# Nanobody design against an SCP-like extracellular protein

The site on this SCP-like extracellular protein from Alphaproteobacteria poses a problem of mixed chemistry. Aromatic and aliphatic side chains lie beside charged ones, and several glycines leave stretches of main chain exposed. A binder, here a nanobody (VHH), has to cover the nonpolar surface without burying polar groups that then lack a partner.

Target sequence: MRILPVLAVLLLATPAAAQEPFASRVLDAHNSERAAVGTAPLTWSEPLERDAQAWAETLARKGGGLEHADQRGQGENLWMGPANAYSVEQMVAGWAAEKRYYSPGVFADVVQSGNVVGHYTQIVWRSTTEVGCAVARAAENEVLVCRYGPPGNYIGKTAY

Starting nanobody: EVQLVESGGGVVQPGGSLRLSCVASRITFSPSLAAWYRQTPGNQRDWLATIDHFGLTAYADSVKGRFTVSRDNAKNTVYLQMNSLRPEDTALYYCRDFYYGYWGQGTLVTVSS

Predicted starting complex, target first:
Amino acid sequence: MRILPVLAVLLLATPAAAQEPFASRVLDAHNSERAAVGTAPLTWSEPLERDAQAWAETLARKGGGLEHADQRGQGENLWMGPANAYSVEQMVAGWAAEKRYYSPGVFADVVQSGNVVGHYTQIVWRSTTEVGCAVARAAENEVLVCRYGPPGNYIGKTAY
Amino acid sequence: EVQLVESGGGVVQPGGSLRLSCVASRITFSPSLAAWYRQTPGNQRDWLATIDHFGLTAYADSVKGRFTVSRDNAKNTVYLQMNSLRPEDTALYYCRDFYYGYWGQGTLVTVSS
């Protein structure tokens, strides 16, 4: 009587780098800014992406202005503009352009007299390790939501 | 009360020019992406141009090269310079703020001989 060998099925973990073209484009735009200031690259988070999708769809359906979600334990960047007019790279570049007003060694200010820096500081925030983003469209509008973990932009802290 | 107020509309001949203004009260256009739209009766609003708070612009193909959007943050104002106007540019023109989500009341532009 021959004992049959037990075939061990090796479950190979899929590489975290297998991302959608959208996710790769968003991630590259963030990590280009992080490389410029010496913070470690972000990795993509599907849970954050799902949360971002839900909020982007909510904002697109409402049709109003930007409104932060009740995002417990997540950072959030928001963009709204005309549909089919901007690439995701251009949207992220719009956030990153705030760097002209940011100096390391001061706390991150979200809003002050036309000197909004909070989108940029979240992009480069040293202790943030993950990002997930989504776009939703309704009628003429397009909404981008990005969620970050751990959240950045703590008052009294520097981004890098 | 927040208001976006457009002005500068009127009647002009084909090939003419107009400059529209949009002044905001009780909000600032910074940090907003501001936009111009137009609408003809029975149709959806058409996006024309945007300008961000750094002055970066984008245009719909239908107006690229003829229309120029600009801003003056000290006056809390966004402008639309419209050149080489055509009869199909006849519409009600609106400004919009994407950060707060307000629309102006519109200003009428009529292009006819």

All structures and outcomes here are computational predictions, and no effect on binding has been measured experimentally. Numbering runs sequentially along each chain and follows no antibody scheme. Each mutant is made from the reference, meaning the best design so far, and is compared with it.

## 1. L33M and Y100A

The mutant carrying L33M in CDR1 and Y100A in CDR3 is inferior to the starting design by the score. Binder L33 rests against target Y86, and the longer methionine reaches target W79 as well. Binder position 100 only grazes target G65, whether it is tyrosine or alanine. These contacts do not explain the decline, and neither substitution can be blamed separately. Both are dropped.

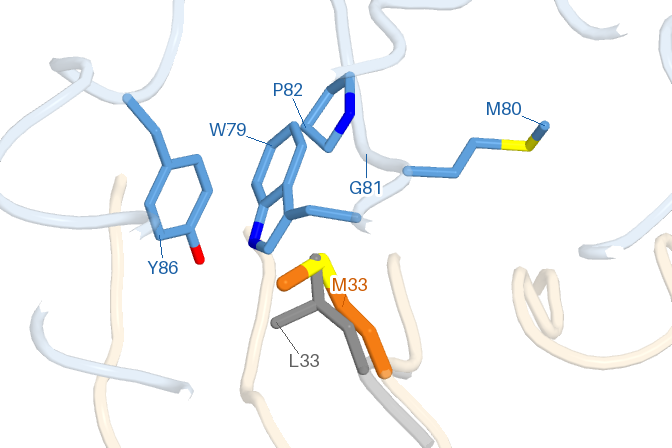
L33M near target W79, M80, G81, P82 and Y86, with the old side chain in gray, the new one in orange and target residues in blue. Throughout, dashed lines are the polar contacts of just the one model drawn; only those that persist from model to model count as bonds in the text.

## 2. S30F and G101D

Combining S30F in CDR1 with G101D in CDR3 gives an inferior score. Binder S30 hardly meets target G114, whereas the phenylalanine lies against target Y101. Binder G101 only brushes target G64 and G65, while the aspartate contacts both and hydrogen bonds to the G64 backbone. The added contacts may carry a cost, such as desolvating a carboxylate or losing glycine's flexibility. The reference is unchanged.

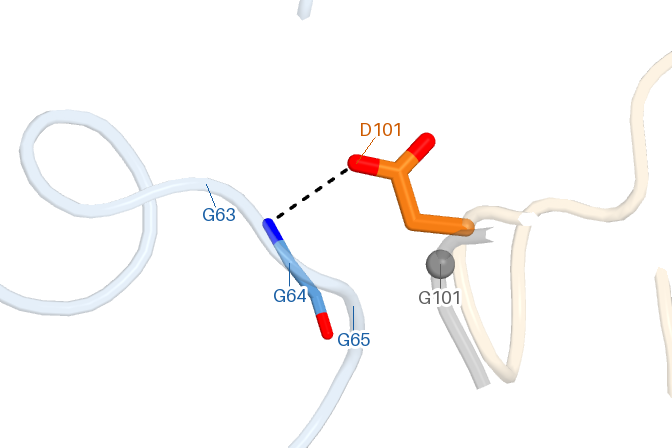
G101D beside target G63, G64 and G65.

## 3. L33Q

By the score, L33Q is inferior to the reference. The leucine's contact with target Y86 gives way to a glutamine contact with target W79. No hydrogen bond appears for the new amide, so the mutant may be placing an unsatisfied polar group against an aromatic surface. Leucine stays.

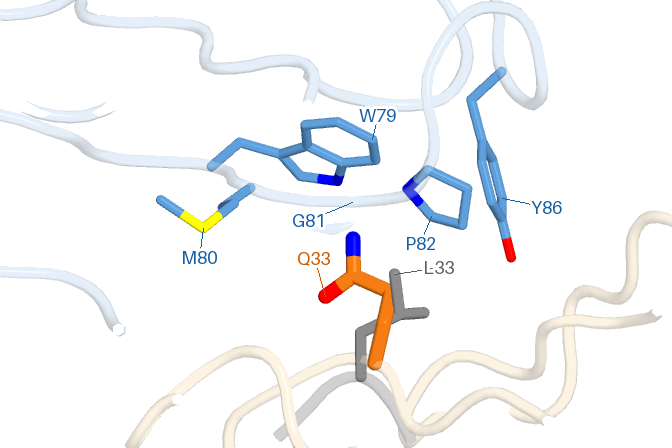
L33Q with target W79, M80, G81, P82 and Y86.

## 4. L33F and T50I

L33F together with T50I in CDR2 is far inferior by the score. In the reference, both binder residues touch target Y86, and T50 also hydrogen bonds to it and contacts target P82. The mutant cannot be placed reliably on the target, so its contacts are unknown. Isoleucine lacks threonine's hydroxyl and phenylalanine adds bulk nearby, and either could be responsible. Neither is kept.

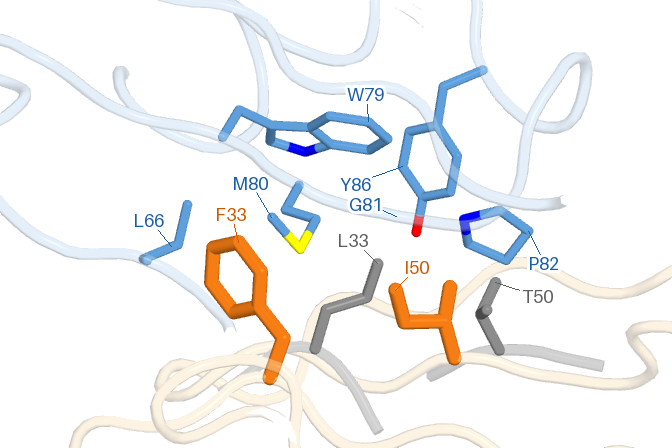
L33F and T50I with target L66, W79, M80, G81, P82 and Y86.

## 5. G101R

The CDR3 substitution G101R scores as inferior and is discarded. Where the glycine skims target G64 and G65, the arginine makes fuller contact with G64. This glycine-rich target loop offers no acidic side chain to pair with it, so a plausible reading is that the contact fails to repay the added charge and lost backbone freedom.

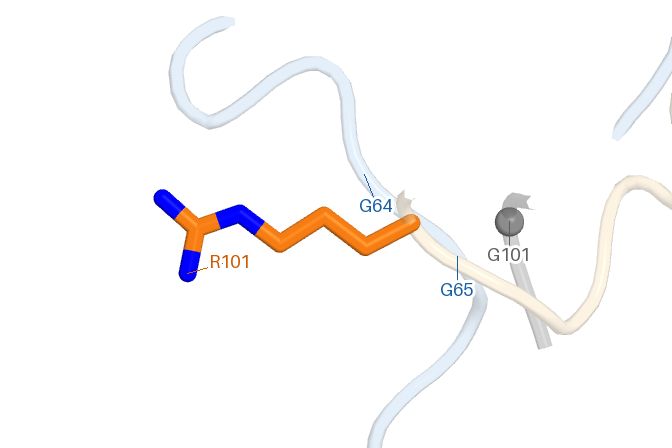
G101R next to target G64 and G65.

## 6. F98V

With F98V in CDR3, the mutant is far inferior by the score. The binder's phenyl ring lies across target M80, G81 and P82, a strand segment where glycine leaves room for a flat group to approach the main chain. The valine mutant has no dependable bound model. Its short, branched side chain probably cannot cover that surface, and F98 is retained.

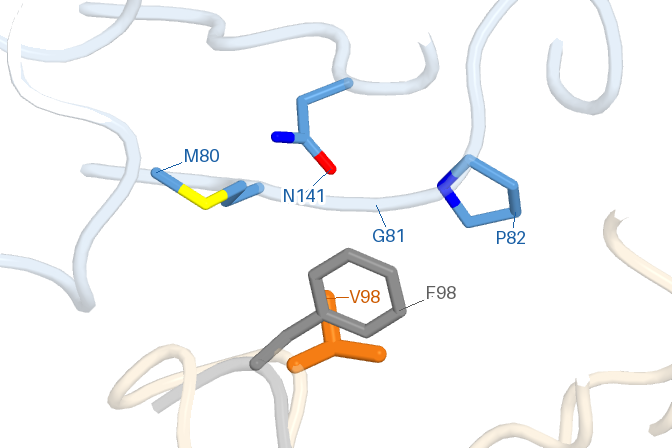
F98V laid onto the earlier design's pose, with target M80, G81, P82 and N141.

## 7. F54V

F54V in CDR2 is superior by the score and becomes the reference. The phenylalanine contacts A97, R100 and Y101 on a helical part of the target. Valine keeps target A97 and Y101, adds E98, and forms a hydrogen bond from its backbone to R100. The neighboring binder residue H53 also gains packing and a hydrogen bond with target E98. The smaller side chain seems to let CDR2 settle where its polar groups can reach partners.

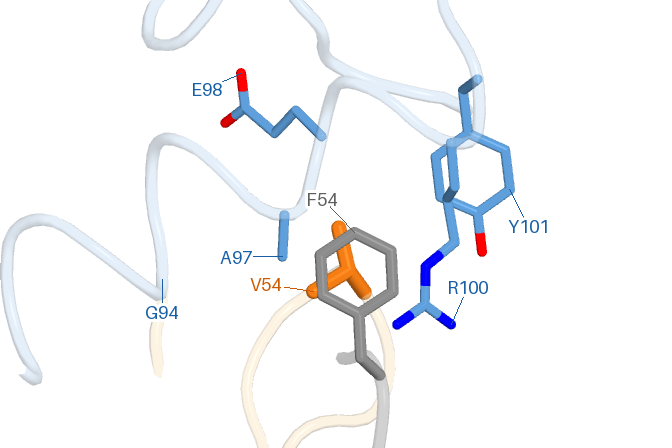
F54V with target G94, A97, E98, R100 and Y101.

## 8. L33Y

Introducing L33Y makes the design far inferior by the score. In the current reference, binder L33 contacts both W79 and Y86 of the target, but tyrosine retains only W79. Binder T50 loses its hydrogen bond to target Y86, and binder framework residue W103 loses contact with target E140. A new main-chain hydrogen bond between binder F98 and target L66 does not compensate. Such scattered changes suggest that the large ring shifts the nanobody on the site, and the substitution is dropped.

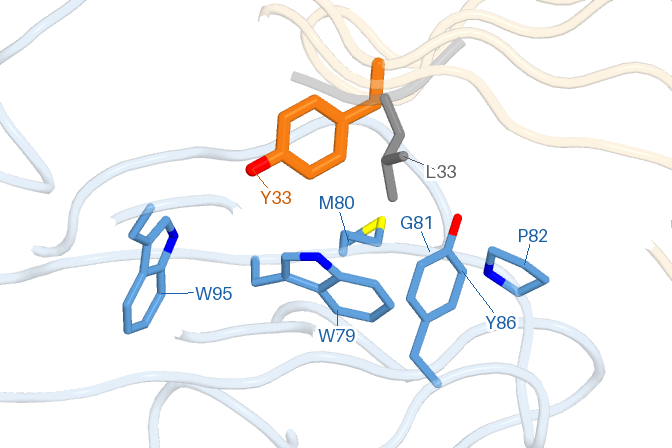
L33Y among target W79, M80, G81, P82, Y86 and W95.

## 9. Y99L

Y99L in CDR3 earns a superior score and is carried forward with F54V. Like tyrosine, leucine sits against target L66 and shares a main-chain hydrogen bond with it. Elsewhere, binder R96 gains a hydrogen bond to the backbone of target G63, while binder L33 loses contact with target Y86. An aromatic ring appears unnecessary here, and the smaller hydrophobe may let CDR3 fit the target loop more closely.

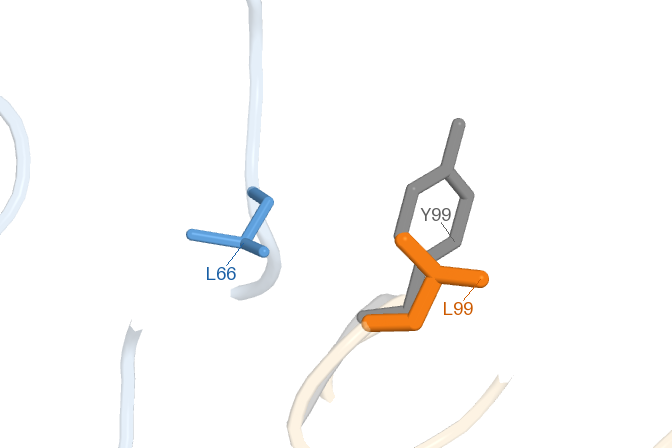
Y99L beside target L66.

## 10. T50Q and Y100T

The pair T50Q and Y100T is far inferior to the reference by the score and is not kept. Binder T50 contacts target P82 and Y86 and hydrogen bonds to the latter, whereas binder Y100 scarcely reaches target G65. The mutant's placement is too uncertain to assign new contacts. Its larger role makes position 50 the likelier cause, but neither substitution is tested alone.

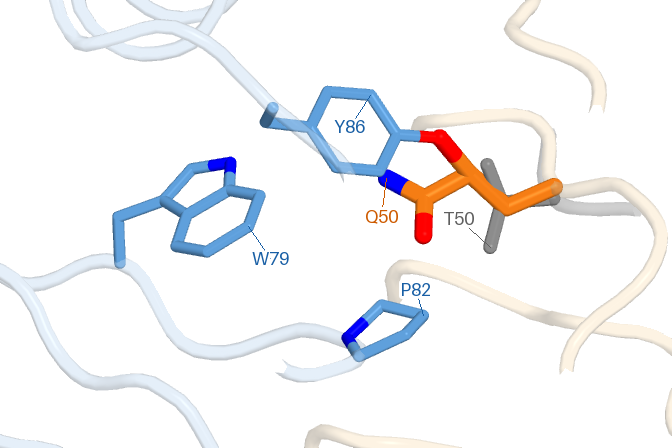
T50Q with target W79, P82 and Y86.

## 11. G101K

By the score, G101K is far inferior, so glycine stays. The lysine leans on target G64, replacing the glycine's faint contact with G64 and G65. Mutants with either charge at binder position 101 have now lost ground, although the aspartate came with another substitution. This suggests a need for glycine's small size or flexibility more than for a particular charge.

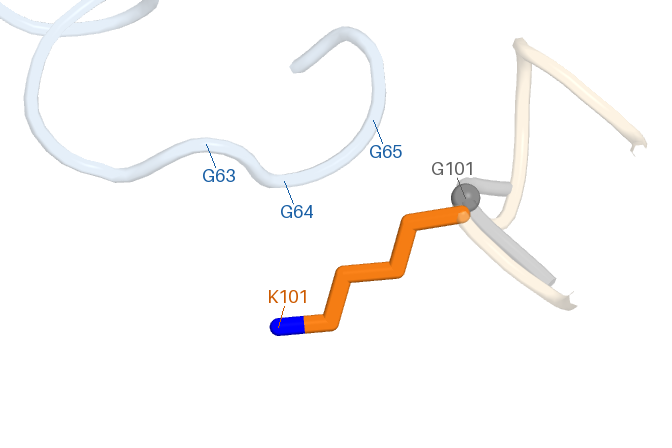
G101K near target G63, G64 and G65.

## 12. F98L

F98L yields a far inferior score and is discarded. As with valine, no trustworthy bound arrangement emerges once the binder's ring over target M80, G81 and P82 is gone. Leucine is hydrophobic and closer to phenylalanine in size, so the two results together suggest that this surface calls for a broad, flat ring.

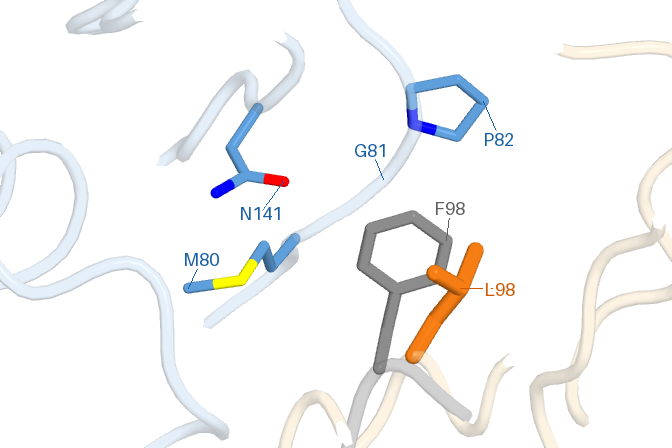
F98L laid onto the earlier design's pose, with target M80, G81, P82 and N141.

## 13. T28S

T28S in CDR1 is about level with the reference by the score. Neither threonine nor serine makes a lasting contact with the target, so removing a methyl group here would be expected to matter little. The reference keeps T28.

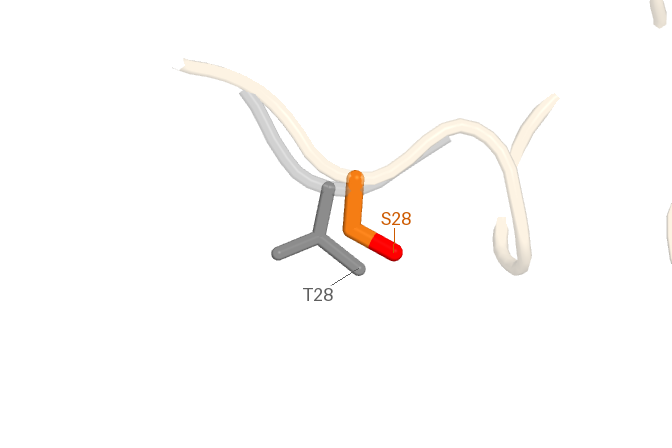
T28S, with no target residue close enough to be drawn.

## 14. L33Q and D52S

L33Q combined with D52S in CDR2 is superior by the score, and both enter the reference. Binder position 33 trades its contact with target W79 for a hydrogen bond to the backbone of target M80. Binder D52 lightly touches target G94, while the serine has no persistent partner. Binder L56 gains contact with target A97. In exchange, binder T50 loses its contact with target P82 and its hydrogen bond to Y86, and binder R96 loses its bond to target G63.

L33Q alone is inferior in mutant 3, where the amide makes no hydrogen bond to the target. Finding a partner may be what makes it acceptable here. However, D52S, F54V and Y99L all distinguish the two cases, so the gain cannot be assigned to the glutamine alone.

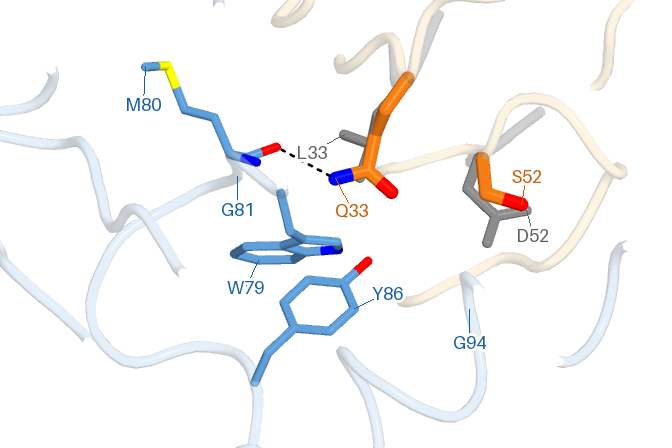
L33Q and D52S with target W79, M80, G81, Y86 and G94.

## 15. H53F

The CDR2 mutant H53F is far inferior by the score. The histidine hydrogen bonds to target E98 and lies against both E98 and V116. Phenylalanine keeps only the packing with E98, and the contacts of binder L56 with target A97 and binder W103 with target E140 also disappear. A ring with no hydrogen bond donor probably leaves the carboxylate poorly satisfied. H53 is retained.

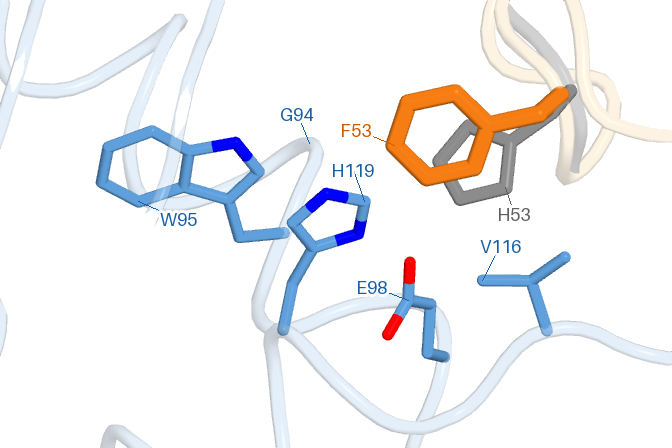
H53F with target G94, W95, E98, V116 and H119.

## The final design and what the target favors

The best design is mutant 14, which carries L33Q, D52S, F54V and Y99L. It is far superior to the start by the score, and its interface is predicted with confidence.

Final sequence: EVQLVESGGGVVQPGGSLRLSCVASRITFSPSQAAWYRQTPGNQRDWLATISHVGLTAYADSVKGRFTVSRDNAKNTVYLQMNSLRPEDTALYYCRDFLYGYWGQGTLVTVSS

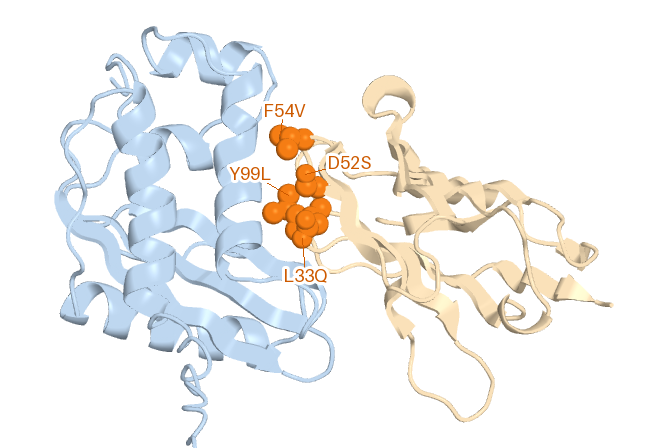
The whole final complex, with the target in pale blue, the binder in pale orange and the side chains that differ from the start as orange spheres.

In CDR3, the predictions favor phenylalanine at 98 over target M80, G81 and P82, and leucine at 99 beside target L66, where the main chains pair. Binder R96 adds a hydrogen bond to target N141. In CDR2, they favor a hydrogen-bonding histidine at 53 facing target E98 and a compact hydrophobe at 54 against target A97, E98 and Y101, supported by binder L56.

Binder T50 and A58 cover target Y86. The framework contributes too, with binder W47 against target P82 and A85, and binder R45 forming a salt bridge to target E140, which binder W103 also contacts. Glutamine at binder position 33 is favored in the setting that includes S52, V54 and L99, where it reaches the target M80 backbone.

The predictions argue against an aliphatic residue at binder position 98, a large aromatic at 33, a nonpolar ring at 53 and a charged side chain in place of G101. Replacing binder T50 also looks risky, although that evidence comes only from double mutants.